The target is a bulb-type lectin domain-containing protein from Clupeocephala.

Target sequence: MSKNYLSKNDELRKGDYLMSNNGNFKAIFQEDGNFVLYGWSPLWASDTCGSDAVRVCMQADCNLVMYNGQSEARWHSNSAKGACNMCRLTLTNDGKLLVDKESEKIWNSDESEGRK

Starting nanobody, numbered sequentially along the chain: QVQLVESGGGLVQAGDSLRLSCAASGRDFSDIGMGWFRQALGKEREFVAVINWILDATYYTDSVKGRFTISRDNAKNTVYLQMNSLKPEDTAVYYCARLASTYGREPDSESLYAYWGQGTQVTVSS

The two are predicted to dock like this:
């Protein structure tokens, strides 16, 4: 079963994805370097097509960051807080990407495109 | 510039089967899925079925569930609509359309589709 979340310090590599628990939404880090949330059509993207990015990391500071092979940032959610034990990226059944810090919702795809 | 060509329409009797084909050509890699719509004489065009190969999902309007099946060949340039147990009310011009890269959540909304075919006539006599 594909998972709908990414725990702190976990990452997505190209071709990896999250799937919502109801199966209606998929967030995939594409081979072209874009991170895209799909429903029946695309709902959100990081807009990083053509970048040299190779991973998307849910960091312990609760920032979601896209890095290249030299660990240079190419995009981020701009959601950094102090370190916490409970940072998580979740793909919800209503088609949103959410970053939580200990149950506090601190970023979501409906309100933000992130920053390069 | 994606071009879509429907084929396989014709005149059949109620209870018969028919398979429509939608062949896509052209240069476009924003390829998410394709759907079928139909328009009966004097009526608005209505959604029939869609396949999304990013999600591996299909969706059908209620009046065709269990009778129609949408599928894609392994070469991925052709989508089919297998229509079984045809009824006179299935008589329409059938159009294929490509899912667009525009935002939307409703698979039966025409606003999610770009690049429409010319249509193929299906006529079901009683």
């Amino acid at each position: 079963m594909s998972k709908n979340y990414l725990s702190k310090n976990d990452e997505l590599r190209k071709g990896d994805y999250l799937m919502s628990n109801n199966g209606n939404f998929k967030a995939i880090f594409q081979e072209d370097g874009n991170f895209v949330l799909y429903g029946w059509s695309p709902l959100w993207a990081s807009d990083t097509c053509g970048s040299d990015a190779v991973r998307v990391c849910m960091q312990a500071d609760c920032n979601l960051v896209m890095y290249n092979g030299q660990s240079e940032a190419r995009w981020h959610s701009n959601s950094a807080k102090g370190a916490c034990n409970m940072c998580r990226l979740t793909l919800t059944n209503d088609g949103k990407l959410l970053v939580d810090k200990e149950s506090e919702k601190i970023w979501n795809s409906d309100e933000s495109e992130g920053r390069k | 510039q994606v071009q879509l060509v429907e084929s396989g329409g014709g005149l059949v009797q109620a209870g018969d089967s028919l398979r429509l084909s939608c062949a896509a050509s052209g240069r476009d890699f924003s390829d998410i899925g394709m759907g079928w719509f139909r328009q009966a004489l004097g009526k608005e065009r209505e959604f029939v079925a869609v396949i999304n190969w990013i999600l591996d999902a299909t969706y059908y309007t209620d009046s065709v569930k269990g009778r129609f099946t949408i599928s894609r060949d392994n070469a991925k340039n052709t989508v089919y609509l297998q229509m079984n147990s045809l009824k006179p009310e299935d008589t329409a011009v059938y159009y294929c359309a490509r899912l667009a890269s525009t935002y939307g959540r409703e698979p039966d909304s025409e606003s999610l589709y770009a690049y429409w075919g010319q249509g193929t006539q299906v006529t079901v006599s009683s």

Every complex described here is a computed model, and every binding outcome is a prediction drawn from it rather than a measurement.

## Positions 50, 54 and 105

What happens when the nanobody takes V50F and I54L in CDR2, along with R105Y in CDR3? The mutant is inferior by the score. Neither it nor the starting design settles into a credible pose on the target, so there are no contacts to explain the difference. The start remains the parent sequence.

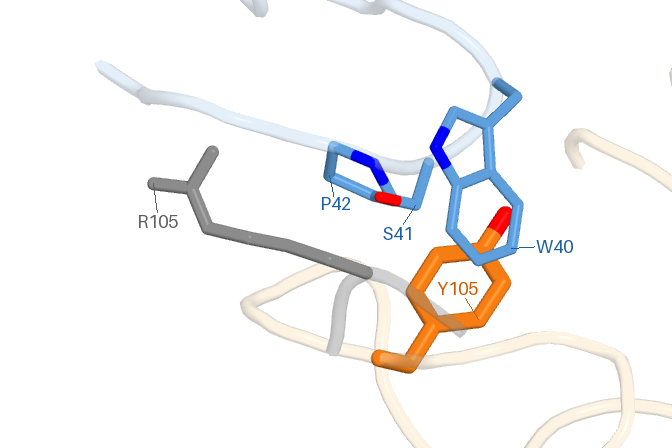
R105Y near target W40, S41 and P42, with the old binder laid onto the new pose; in close-ups the old side chain is gray, the new one orange and target residues blue. The close-ups each come from a single predicted structure, whose polar contacts are dashed; the discussion ignores those that don't recur across predictions.

## Valine at 54

What about I54V alone, which trims one carbon from a CDR2 side chain? The score puts this mutant below the parent sequence. Its placement is just as uncertain as before, leaving the cause unknown.

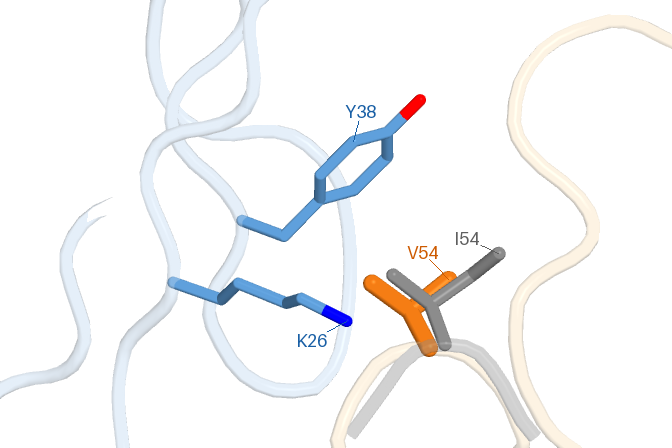
I54V with target K26 and Y38.

## Positions 57, 59 and 101

How do A57R and Y59N in CDR2 fare with S101D in CDR3? This mutant is far superior by the score and becomes the parent sequence.

A well-defined pose now appears. Binder R57 hydrogen bonds to target N24 and lies against both N24 and W40. Binder N59 also rests on target W40, while binder D101 hydrogen bonds to target S41. Arginine seems well suited here, with a polar tip for an asparagine and a long stem for a tryptophan ring, but the three swaps arrive together and share the credit.

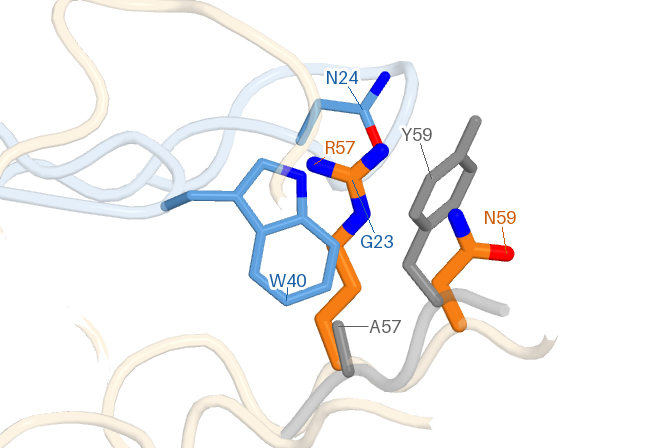
A57R and Y59N with target G23, N24 and W40.

## Tyrosine at 55, serine at 57

What do L55Y and R57S do to CDR2? They make the mutant far inferior by the score, and both are discarded.

In the parent sequence, L55 sits against target N24, F25, K26 and G39, and R57 links target N24 and W40. The mutant has no reliable pose. Tyrosine may crowd the first site, serine may fall short of the second, or both.

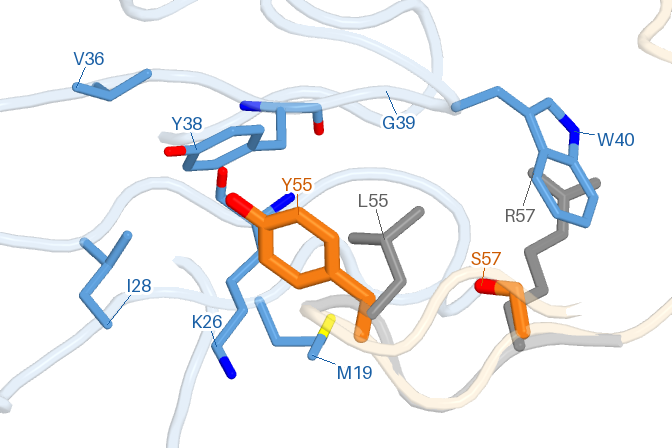
L55Y and R57S, laid onto the earlier design's pose, with target M19, K26, I28, V36, Y38, G39 and W40.

## Positions 55 and 103

And if L55V in CDR2 is paired with Y103N in CDR3? By the score the pair is superior, and this mutant takes over as the parent sequence.

Binder V55 keeps leucine's contacts with target N24, F25, K26 and G39 and adds Y38. Binder Y103 only grazed target S41, and N103 has no consistent partner. Elsewhere, binder D31 meets target Y38, G33 forms a backbone-to-backbone hydrogen bond with target W40, and R57 gains a bond to the target's N24 backbone. Binder D101 and T102 lose bonds to target S41, and T102 leaves W40. The smaller valine may let CDR2 seat more closely, though neither swap is isolated here.

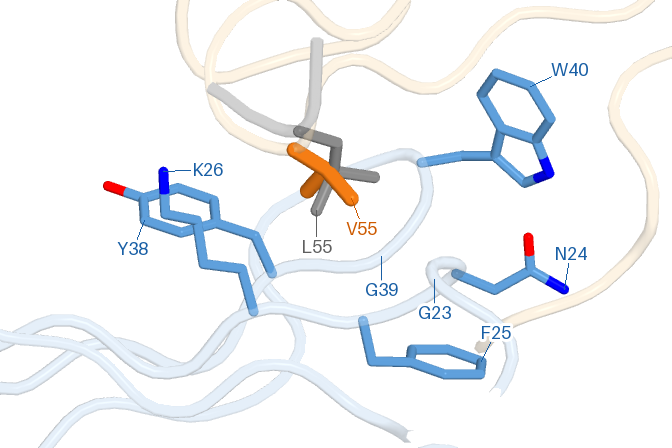
L55V with target G23, N24, F25, K26, Y38, G39 and W40.

## Revisiting 57, 59 and 101

Where do R57S, N59Y and D101A leave the design? Far below the parent sequence by the score.

The swaps remove R57's hydrogen bonds to target N24, put a large ring where N59 touched target W40, and take the charge from D101, which was only brushing target S41. No dependable pose survives. Losing arginine is a plausible cause, but the other swaps may contribute.

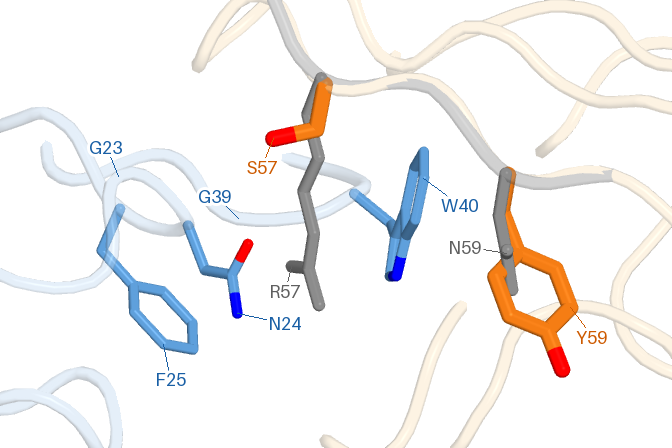
R57S and N59Y, laid onto the earlier design's pose, with target G23, N24, F25, G39 and W40.

## Aspartate at 106

Does it matter if E106D shortens an acidic side chain in CDR3? It does: the score rates the mutant inferior, so glutamate stays. Binder E106 just reaches target W40, whereas D106 makes no lasting contact. The charge is unchanged, which suggests that length matters.

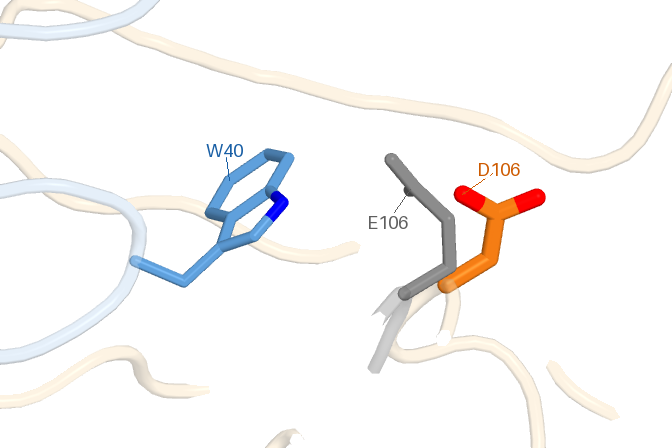
E106D with target W40.

## Positions 31 and 54

What comes of D31S in CDR1 together with I54Y in CDR2? The result is a far inferior score, and the parent sequence stands.

Binder S31 touches target Y38, as aspartate did. Binder Y54 also keeps Y38 and reaches target I28, but the backbone hydrogen bond from position 54 to target K26 disappears. Next door, V55 loses target N24, F25 and G39. The larger ring may be levering CDR2 out of place, although D31S could also play a part.

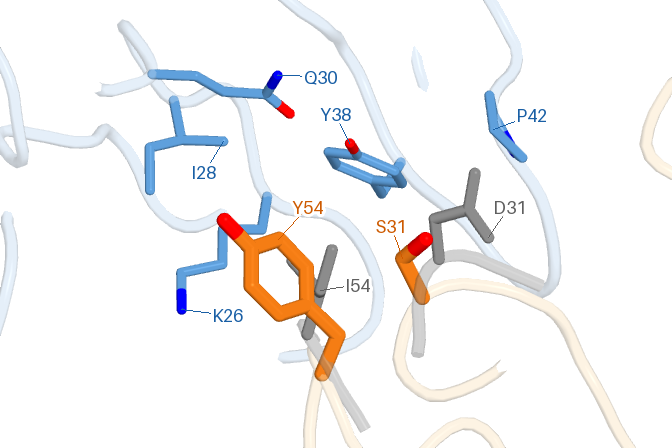
I54Y and D31S with target K26, I28, Q30, Y38 and P42.

## Positions 32, 104 and 107

How does the design respond to I32S in CDR1 with G104Y and P107M in CDR3? This mutant proves far inferior by the score.

Before the swaps, binder I32 skims target W40 and S41, G104 skims target L43, and P107 rests on target W40. Afterward the pose is unresolved. Glycine permits unusual backbone turns and proline restrains the chain, so replacing both could reshape CDR3, but no single swap can be blamed.

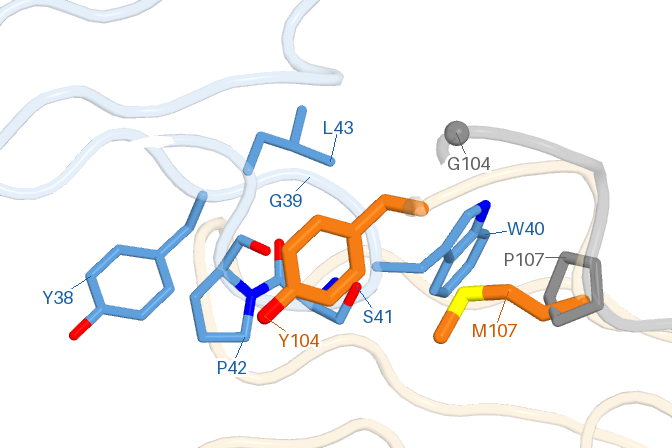
G104Y and P107M, laid onto the earlier design's pose, with target Y38, G39, W40, S41, P42 and L43.

## Leucine at 51

What does I51L, which only moves a side-chain branch in CDR2, change? It yields a mutant that is superior by the score and is carried forward as the parent sequence.

Binder I51 hardly met target W40, and L51 has no stable target contact, so the effect is probably indirect. Binder D101 and T102 regain their hydrogen bonds to target S41, and T102 returns to W40. In exchange, binder D31 leaves target Y38, G33 loses its bond to target W40, and V55 leaves target G39. The shift seems to favor CDR3's hold.

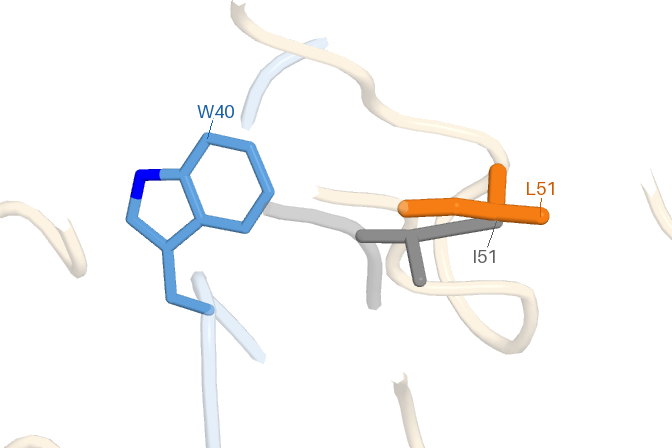
I51L with target W40.

## Tyrosine at 103

What if N103Y restores the original CDR3 residue? The score judges this single swap far inferior, and asparagine is kept.

Binder N103 makes only glancing contact with target S41, yet with tyrosine the model no longer finds a convincing pose. So faint a contact does not explain the loss. An effect on loop shape is possible, though an earlier parent sequence did dock with Y103.

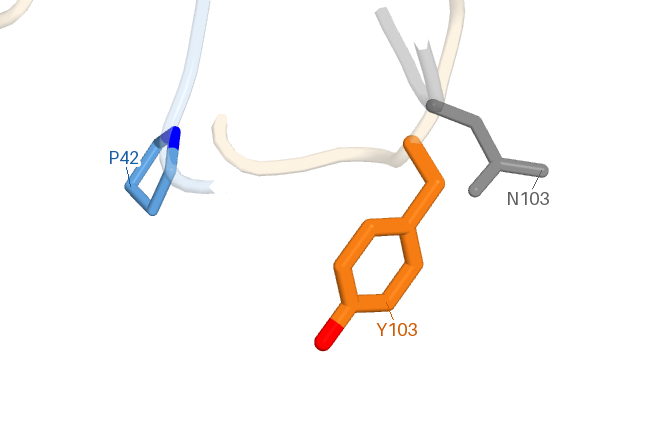
N103Y, laid onto the earlier design's pose, with target P42.

## Tyrosine at 105

How does R105Y in CDR3 behave on its own? Against the parent sequence it is far inferior by the score.

Binder R105 scarcely touched target W40. Y105 instead lies against target F25 and L43, and neighboring G104 gains a backbone hydrogen bond to target S41. However, binder I32 and D101 lose target S41, and L99 loses target W40. The new hydrophobic contacts appear to pull the binder away from more useful ones.

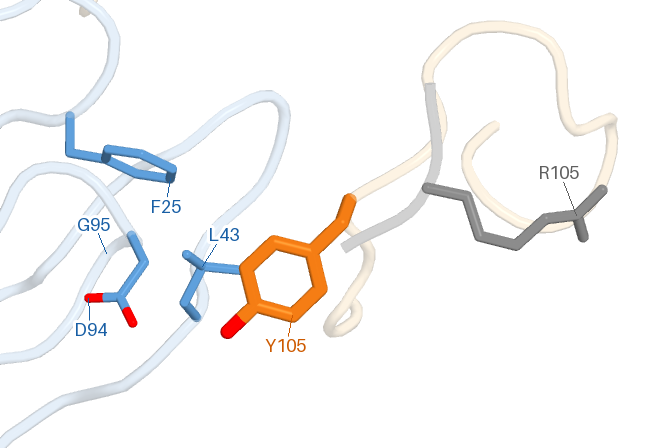
R105Y with target F25, L43, D94 and G95.

## Positions 32, 54 and 106

What follows from I32Q, I54F and E106Y, one swap in each CDR? The mutant ranks far below the parent sequence by the score.

All three positions were engaged: binder I32 against target S41, I54 against target Y38 with a backbone bond to K26, and E106 now hydrogen bonded to target W40. The mutant cannot be placed with confidence, and the damage cannot be divided among the swaps.

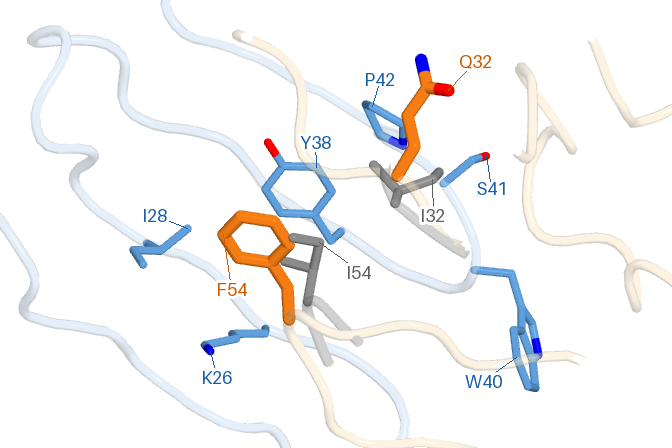
I32Q and I54F with target K26, I28, Y38, W40, S41 and P42.

## Leucine at 55, alanine at 57

What happens when V55L and R57A return two CDR2 residues to their starting identities? By the score, the mutant is far inferior.

Binder L55 keeps target N24, F25 and K26 but trades Y38 for G39. Binder A57 still touches target W40, yet loses all contact with N24, as a methyl side chain cannot hydrogen bond. Binder E106 also loses its bond to target W40, while G104 gains a backbone bond to target S41. The missing N24 bonds are a likely factor.

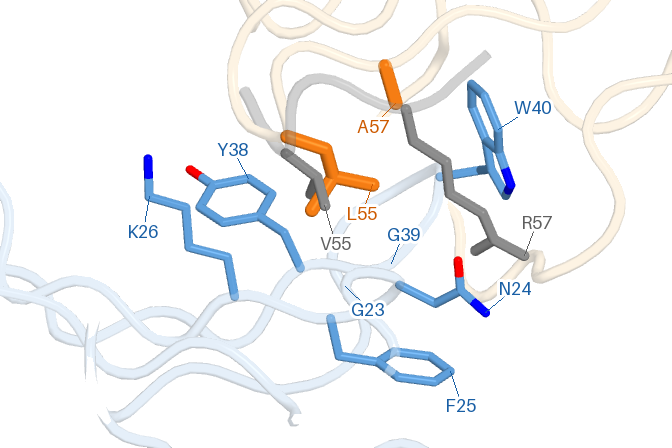
V55L and R57A with target G23, N24, F25, K26, Y38, G39 and W40.

## Positions 50, 58 and 105

How do V50Y and T58I in CDR2 combine with R105M in CDR3? They give a far inferior score and are dropped.

Binder V50 sat against target W40, with T58 and R105 at its fringe. The mutant has no trustworthy pose. A tyrosine at 50 might take up room that the target's tryptophan needs, but it is not tested alone.

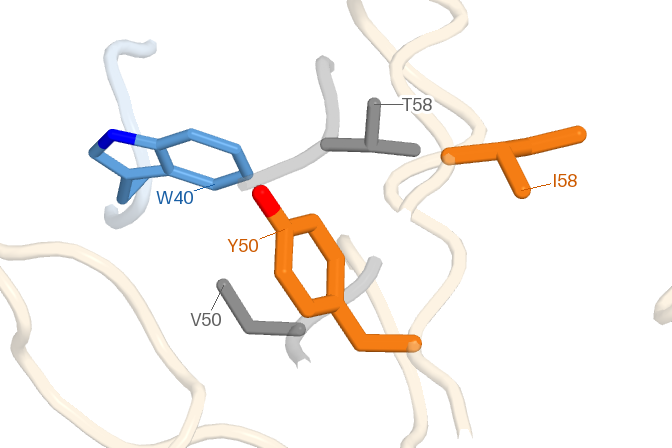
V50Y and T58I with target W40.

## Phenylalanine at 57

What does R57F, an aromatic ring in place of the CDR2 arginine, bring? This mutant is far inferior to the parent sequence by the score.

Binder F57 spreads over target G23, N24, G39 and W40, but cannot make arginine's hydrogen bonds to the side chain and backbone of N24. Binder V55 also loses target N24 and F25, and E106 loses its bond to target W40, although N103 gains a backbone bond to target S41. Together with the serine and alanine mutants, this suggests that position 57 needs both reach and hydrogen bond donors.

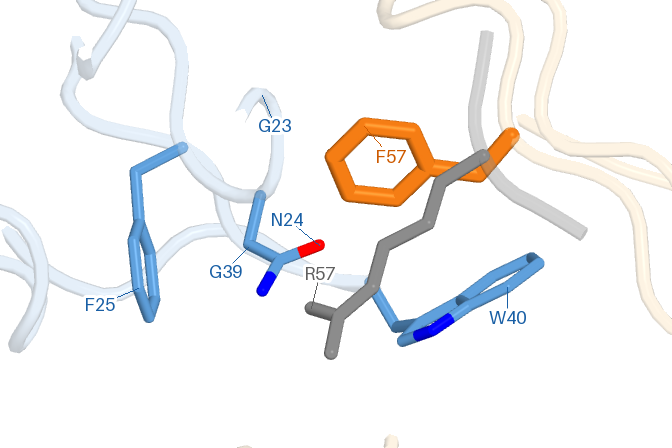
R57F with target G23, N24, F25, G39 and W40.

## Positions 32, 58 and 99

What is the effect of I32Y in CDR1, T58I in CDR2 and L99F in CDR3? The score finds the mutant inferior, and the parent sequence is unchanged.

Binder Y32 adds target P42 to its S41 contact, F99 adds target S41 to W40, and position 58 stays marginal. Binder D31, G33 and V55 recover the contacts they lost with I51L, while D101 and T102 give up their bonds to target S41 and T102 leaves W40. This reverses the earlier exchange, again suggesting that the CDR3 contacts are worth more.

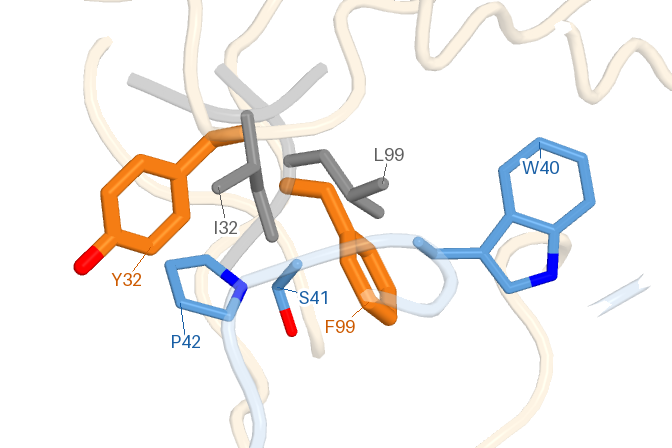
I32Y and L99F with target W40, S41 and P42, with the old binder laid onto the new pose.

## Positions 54 and 58

What do I54W and T58F do in CDR2? The pair is far inferior by the score.

Binder I54 lay against target Y38 with its backbone bonded to K26, and T58 only just reached target W40. With both rings in place, the pose becomes uncertain. Crowding is conceivable, but smaller residues at 54 also appear in inferior mutants, so size may not be the whole story.

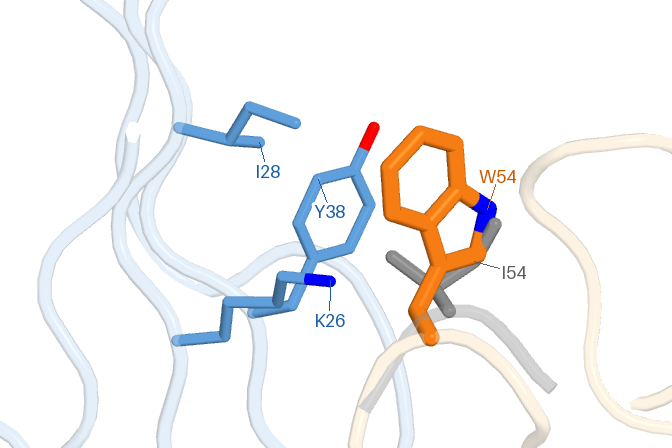
I54W with target K26, I28 and Y38.

## What the target asks of a binder

The best design is the I51L mutant, which also carries L55V, A57R, Y59N, S101D and Y103N. It is far superior to the start by the score and has a confidently predicted interface.

Its sequence: QVQLVESGGGLVQAGDSLRLSCAASGRDFSDIGMGWFRQALGKEREFVAVLNWIVDRTNYTDSVKGRFTISRDNAKNTVYLQMNSLKPEDTAVYYCARLADTNGREPDSESLYAYWGQGTQVTVSS

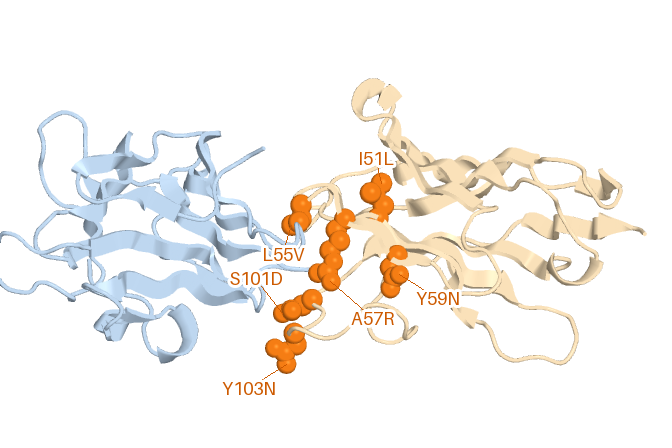
The final complex, with the target pale blue, the binder pale orange and side chains that differ from the start as orange spheres.

The predictions favor a binder that surrounds the target's loop residue W40. Binder V50, N52, R57, N59, L99, T102 and P107 all lie against it, E106 hydrogen bonds to it, and N52 bonds to the backbone of target G39 and W40. Several of these positions are never varied alone, so their importance is inferred from the model.

On one side, the models favor arginine at binder 57 to donate hydrogen bonds to target N24. They also favor compact, branched hydrophobic residues nearby: V55 against target N24, F25, K26 and Y38, and I54 against Y38 with its backbone bonded to K26. On the other side, target S41 takes hydrogen bonds from the short polar side chains of binder D101 and T102, with I32 alongside. Glutamate is preferred to aspartate at binder 106, and L51 and N103 are favored despite making little direct contact.

The predictions argue against shortening the side chain at binder 57 or removing its donors, and against adding aromatic bulk just to touch more surface. Every mutant here that introduces an aromatic residue is inferior by the score, though often with other swaps alongside. Extra contacts are not predicted to pay when they cost hydrogen bonds to target N24, K26 or S41.